The target was a WHG domain-containing protein from Streptomyces sp. SID10815.

Target sequence: MVHVQVRQASGDDNPVASLARLCVTYQEFARAEPDVYAVMLGGSRPAGFEFTADDRVMGLDVLRIPHAAIRRCMAAGRFREGDSSLLAWQLWCQMHGLAQLEAAGYFVGRHGADETLNGLLRDFAVASGDRPQAAERSVSAAS

Starting binder sequence: MKLEVLKYLKTILKFTLKQLKKLMKAAGPPTSPDYKKYKKIYKEAKKLLREVEKEEEKEEKKE

A model of the two together, with the target as the first chain:
């Protein structure tokens, strides 16, 4: 069946690109505002201070928008239906790890942080059920 | 998806500002170096949140 062309809406026609854009935003934020980012993660604290469990639960609200974007990828048939909250957690681990390693200065060799990000996003989408060529195009469009 | 990105940044910044208030309170008097450090970061984050909220409002009017 020939695809019926509909008017393109910003981000709605490519939910994988929308998800990738959120991840690019996360990295850009961490680069632009390293002190703010460090506070968000609880790594800048007075000696002896501990955040409460309620503080940490409120921090999980940071996952709400990436989680909704993953749900849209599933609803569109790009990702297989599954545990979207676990995928959101897995993605956050990768975004945090990348941002931290870049801030620590480890990207001094042939592979840069942006190349690594694009590879992580492409592989995350494929592992979640996306076709490799579609994932590649979507991640490239978000960069 | 400008609007989704702006909402995401807003979520991040609102959480971080709540954490900063707690850190400032825990750092002791306003004259302490830790308090001054967190207050500076608080001002940076607050300024960015105002910018994000203005841009978000502008984008919502396009819809």

All structures and binding effects here were predicted, not measured, and could be wrong.

Adding I12T and K22Q to the binder was predicted to make binding much weaker. Both swaps lay in helix 1. I12 had rested against target F29 and M40, whereas the smaller, polar threonine kept only M40. K22's salt bridge to target D55 became a neutral hydrogen bond. Either loss could have mattered, and the starting design remained the parent sequence.

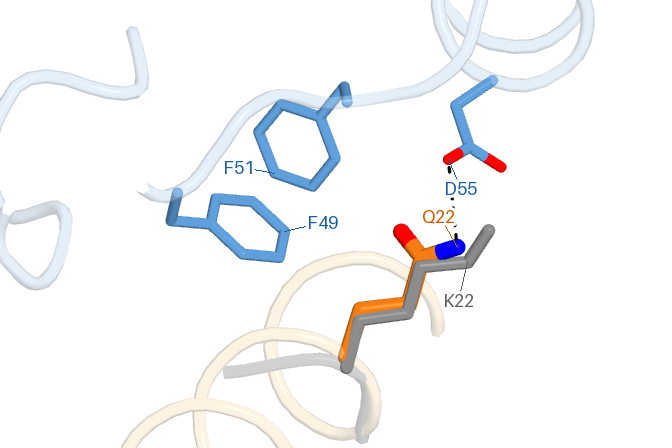
K22Q near target F49, F51 and D55, with the old side chain gray, the new one orange and target residues blue. In every panel, a dashed line is a polar contact in that particular model; some don't hold up in repeat predictions, and the text doesn't count them.

The K18R/E44S mutant behaved in the predictions like the parent sequence. Arginine lay against target M58 just as lysine had. In helix 2, E44 had sat near the like charges of target E33 and D35, and serine instead hydrogen-bonded to E33. That apparent relief brought no net gain, and neither swap was kept.

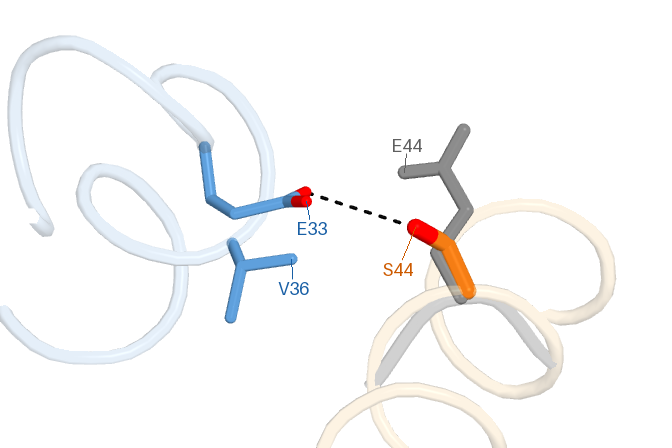
E44S beside target E33 and V36.

Carrying E4R and I12V, the binder was expected to bind worse than the parent sequence. E4 had touched target L22 and I65 and formed a salt bridge with R72. Arginine paired with target D12 instead, but brought its positive charge close to R72. Valine still reached target F29 and M40, so the charge reversal was the more visible suspect.

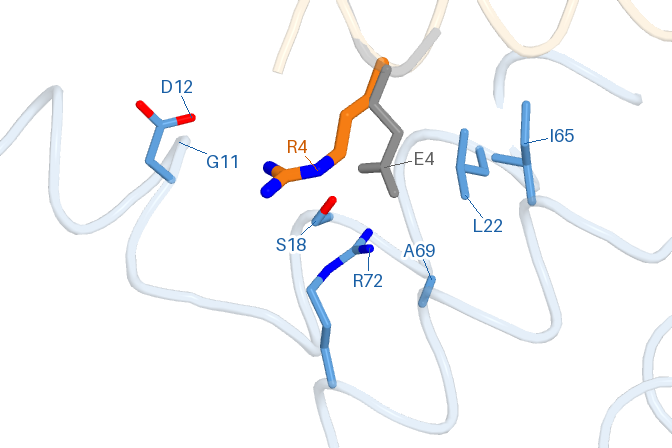
E4R among target D12, L22, I65 and R72.

With Y8F, Y38R and A45M made together, the binder was modelled to bind far worse. F8 kept the tyrosine's contacts with target L22, I65 and P66 and added Y26 and V62. R38 retained a hydrogen bond to the target S44 backbone but no longer nestled against that residue. M45 met target V36, as alanine had. Binder I12 and I41 lost touch with target M40 and V39, respectively, perhaps because the bulkier methionine disturbed the fit.

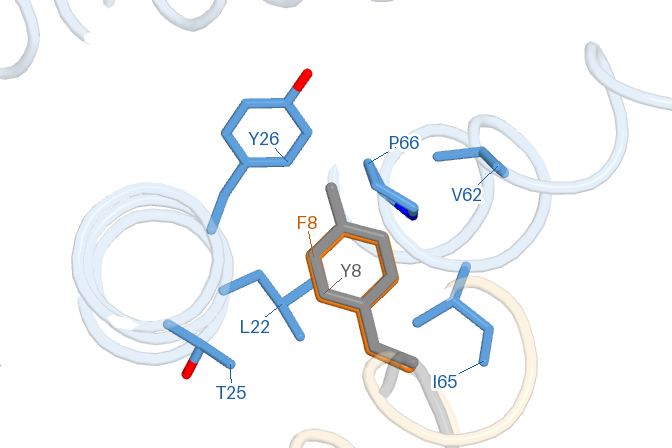
Y8F with target L22, Y26, V62, I65 and P66.

L9G, L13P and E44Q likely disfavored complex formation, by a large predicted margin. The leucines had covered target F29, with L9 also reaching T25. Glycine made no lasting contact, proline only grazed F29, and Q44 hardly engaged the target. Glycine and proline also tend to destabilize helices, so helix 1 may have lost both grip and stability.

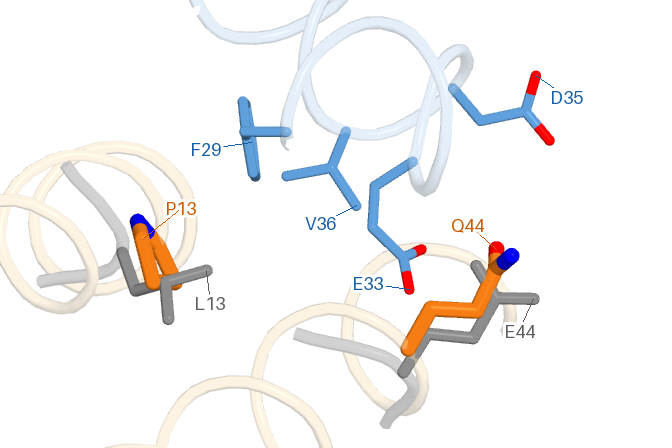
E44Q and L13P near target F29, E33, D35 and V36.

Adding E4D, F15A and L48M was expected to weaken binding. Aspartate kept the negative charge but, being shorter, lost the salt bridge to target R72. F15 had lain across target M40, M58, G59 and V62, a largely nonpolar patch that alanine scarcely reached. M48 preserved the leucine's contacts with target F29 and E33, which pointed toward the two shortened side chains.

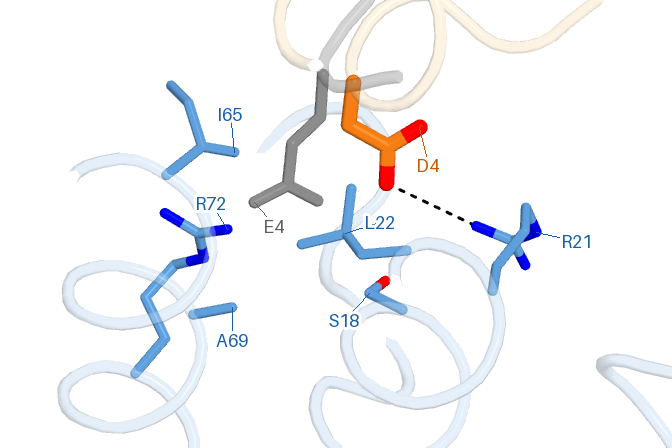
E4D near target L22, I65 and R72.

The K22F/A27R/A45S mutant emerged from the predictions as a badly compromised binder. F22 leaned on target F49 but gave up the salt bridge to D55. R27 only brushed the target's S44–P46 loop, and polar S45 largely lost the alanine's contact with target V36. The lost charge pair and the lost nonpolar contact were both plausible causes.

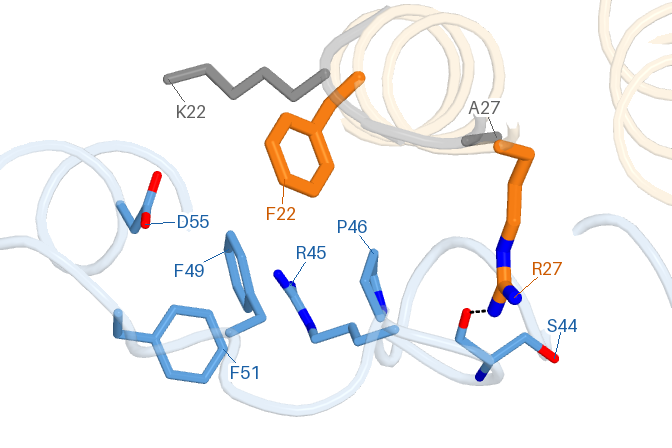
K22F and A27R with target S44, R45, P46, F49 and D55.

Carrying I12M, F15I and E63Q, the binder was predicted to bind better than the parent sequence. The long, flexible M12 kept target F29 and M40 and extended to Y26 and V62. I15 held target M58, G59 and V62, trading M40 for D61, while binder Q19 gained a hydrogen bond to the M40 backbone. Position 63 made no steady contact before or after, so a better joint fit at 12 and 15 seemed the likeliest explanation. This mutant became the parent sequence.

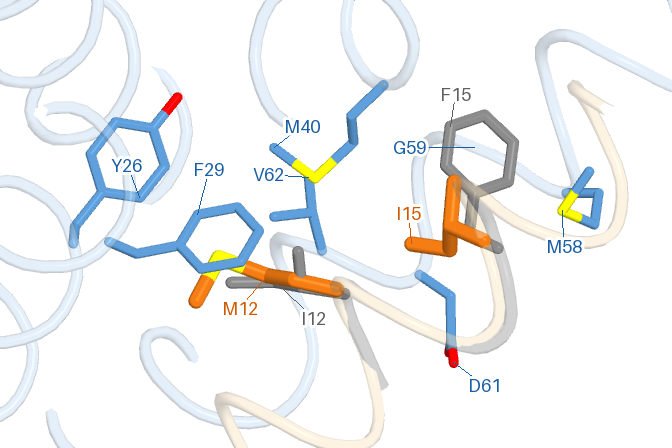
F15I and I12M against target Y26, F29, M40, M58, G59, D61 and V62.

Once Y8I and L48Y were made, the binder was computed to bind far worse. I8 kept target L22, I65 and P66 but lost Y26, and binder T11 lost its hydrogen bond to target R64. Y48 added target V4 and F29 to the leucine's contact with E33. Those extra contacts did not rescue the mutant, and the pairing left unclear which swap was responsible.

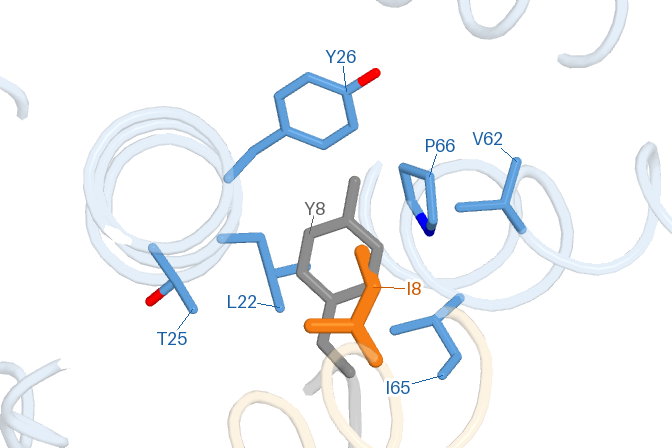
Y8I near target L22, Y26, I65 and P66.

Y8R, L9A and I41S were predicted to strongly disfavor complex formation. R8 left most of the tyrosine's hydrophobic site, pairing with target D61 but approaching the like charge of R64. A9 lost target T25 and F29, and S41 barely reached the D35, V36 and V39 surface that isoleucine had covered. The binder shifted position and lost E4's salt bridge to target R72, plausibly because several nonpolar anchors had gone at once.

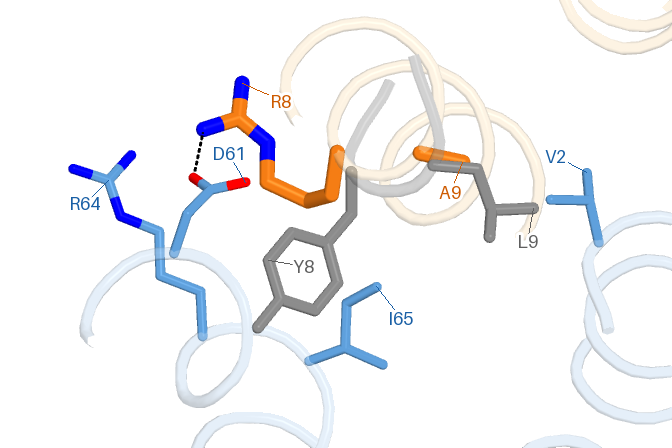
Y8R and L9A with target V2, D61, R64 and I65, the old binder overlaid on the new pose.

Adding K18E and E44Q made essentially no difference to predicted binding. Position 18 still touched target M58 despite its reversed charge, suggesting that the side chain's nonpolar stem supplied the contact. Q44 replaced a like-charge encounter with a hydrogen bond to target E33 and also met V36. The parent sequence stayed unchanged.

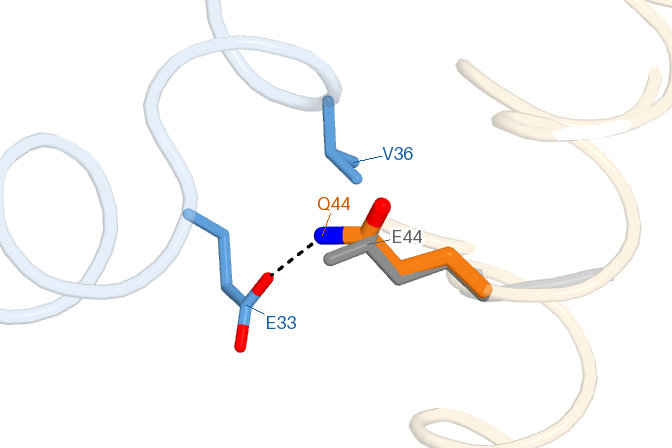
E44Q beside target E33 and V36.

The K18F/D34F mutant was modelled as roughly equivalent to the parent sequence. F18 added target D55 to its M58 contact, and F34 settled against target P46, which aspartate had only grazed. Meanwhile binder I15 lost target M58 and T16 lost M40, possibly offsetting the new contacts. Neither swap was retained.

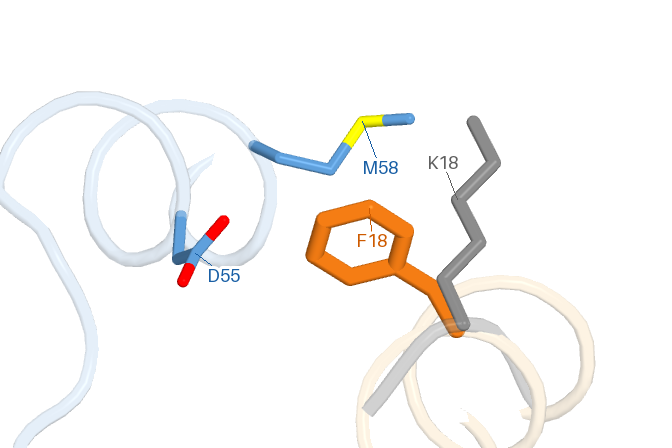
K18F next to target D55 and M58.

Carrying Y8F and E57A, the binder was expected to bind like the parent sequence, which stayed in place. F8 kept target L22, Y26, I65 and P66 and added V62, while position 57 remained clear of the target. The tyrosine hydroxyl thus seemed dispensable, and the earlier Y8F/Y38R/A45M setback more probably came from its helix 2 swaps, though the parent sequence had since changed.

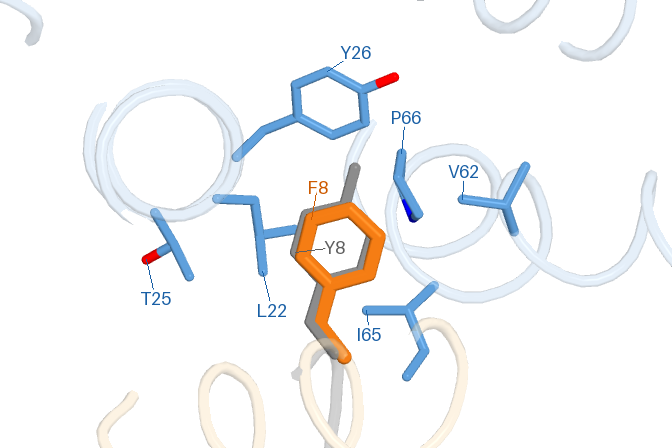
Y8F with target L22, Y26, V62, I65 and P66.

With Q19K and L20A made, the binder was predicted to bind the target better. K19 preserved the glutamine's hydrogen bond to the target M40 backbone and its contacts with M40 and F51, while its long stem also reached V39 and M58. A20 largely withdrew from target V39, which binder L23 and Y38 now touched. Trimming position 20 may have let its neighbors settle closer, but neither swap was tested alone. Both entered the parent sequence.

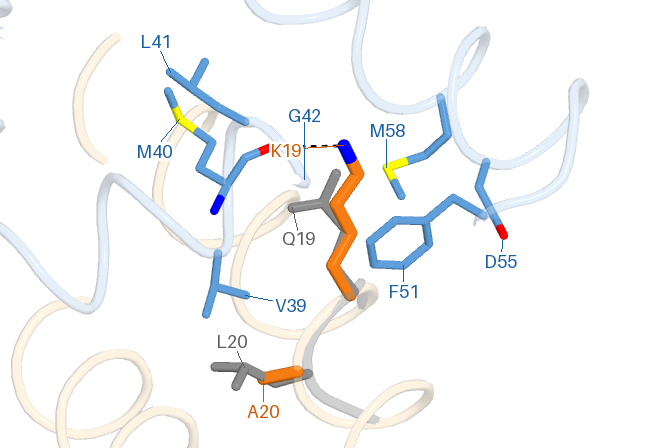
Q19K and L20A near target V39, M40, F51 and M58.

K7E, L23S and Y42K likely left complex formation about the same in the predictions, and were not kept. L23 had touched target V39, R45, F49 and F51, whereas serine met only P46. E7 made firmer contact with target I65 than lysine had, and position 42 stayed off the interface. The contacts did not explain why losing the leucine cost so little.

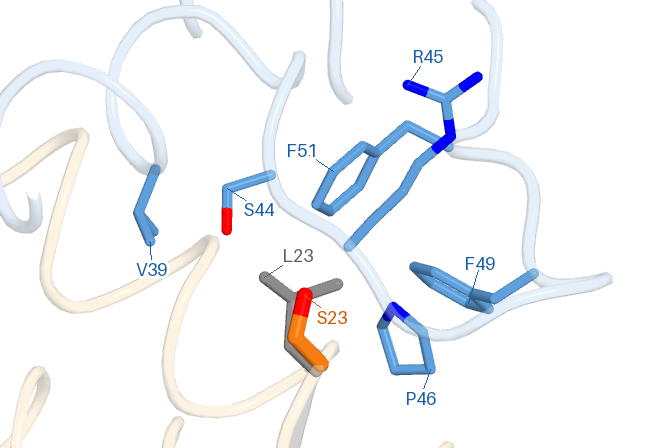
L23S with target V39, R45, P46, F49 and F51.

Adding Y8L, Y38F and E44R was expected to leave binding much as it was, so the parent sequence stood. L8 held only target L22 and I65. F38 lost the tyrosine's hydrogen bonds to target S44 and the R45 backbone but kept its ring against that loop. R44 turned repulsion from target E33 into a salt bridge, which may have masked losses. An aromatic ring at position 8 thus appeared optional, although leucine's fate differed from isoleucine's with different accompanying swaps.

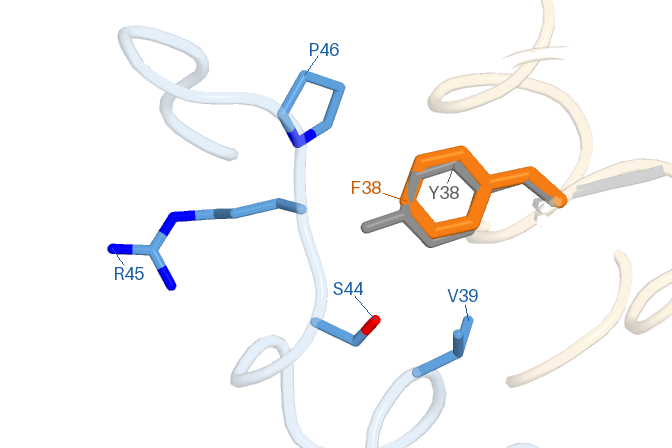
Y38F against target V39, S44, R45 and P46.

The K7E/L23S/Y38F mutant behaved computationally as an equivalent of the parent sequence, and did not replace it. E7 again met target I65, S23 touched only P46, and F38 kept the ring contacts without the hydrogen bonds. With E44R absent, this strengthened the inference that the Y38 hydroxyl was dispensable.

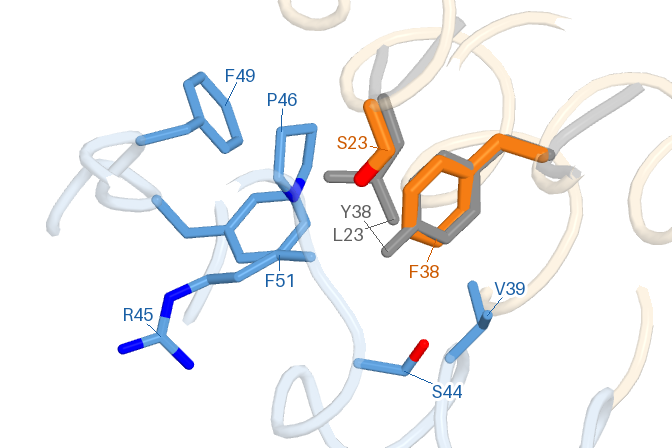
Y38F and L23S near target V39, S44, R45, P46, F49 and F51.

The best design overall carried I12M, F15I, Q19K, L20A and E63Q. It was predicted to bind better than the starting design, through a confidently modelled interface.

Final binder sequence: MKLEVLKYLKTMLKITLKKAKKLMKAAGPPTSPDYKKYKKIYKEAKKLLREVEKEEEKEEKKQ

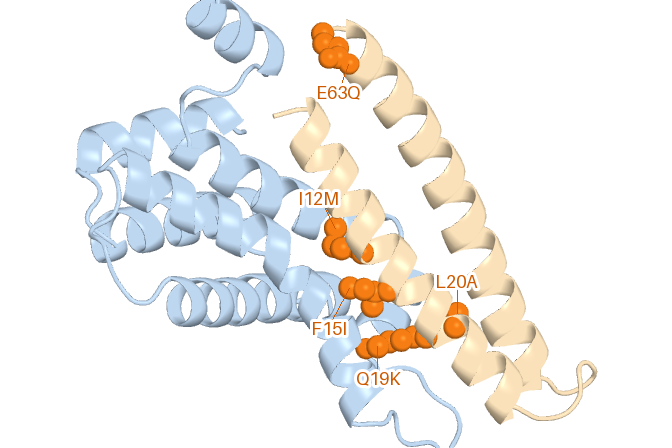
The whole final complex, with the target pale blue, the binder pale orange and side chains that differ from the start as orange spheres.

The predictions favored a hydrophobic face on binder helix 1, though every lesson came from combined swaps. That meant tyrosine, phenylalanine or leucine at 8 against target L22 and I65, leucines at 9 and 13 over target F29, and methionine at 12 with isoleucine at 15 across target Y26, M40, M58 and V62. Lysine at 19, paired with alanine at 20, suited the target surface around V39 and M40. The favored designs also kept E4 opposite target R72 and K22 opposite target D55. On helix 2, they kept an aromatic ring at 38 against the target's S44–P46 loop, and nonpolar I41 and A45 on target V36.

Binder positions 18 and 44 accepted varied chemistry without predicted gain, and 23 tolerated serine. The predictions argued against breaking either salt bridge, putting glycine or proline into helix 1, shrinking the side chains at 9, 12 or 41, or reducing 15 to alanine. Arginine at 8 or 38 and replacements of A45 or L48 also appeared only in mutants predicted to bind worse.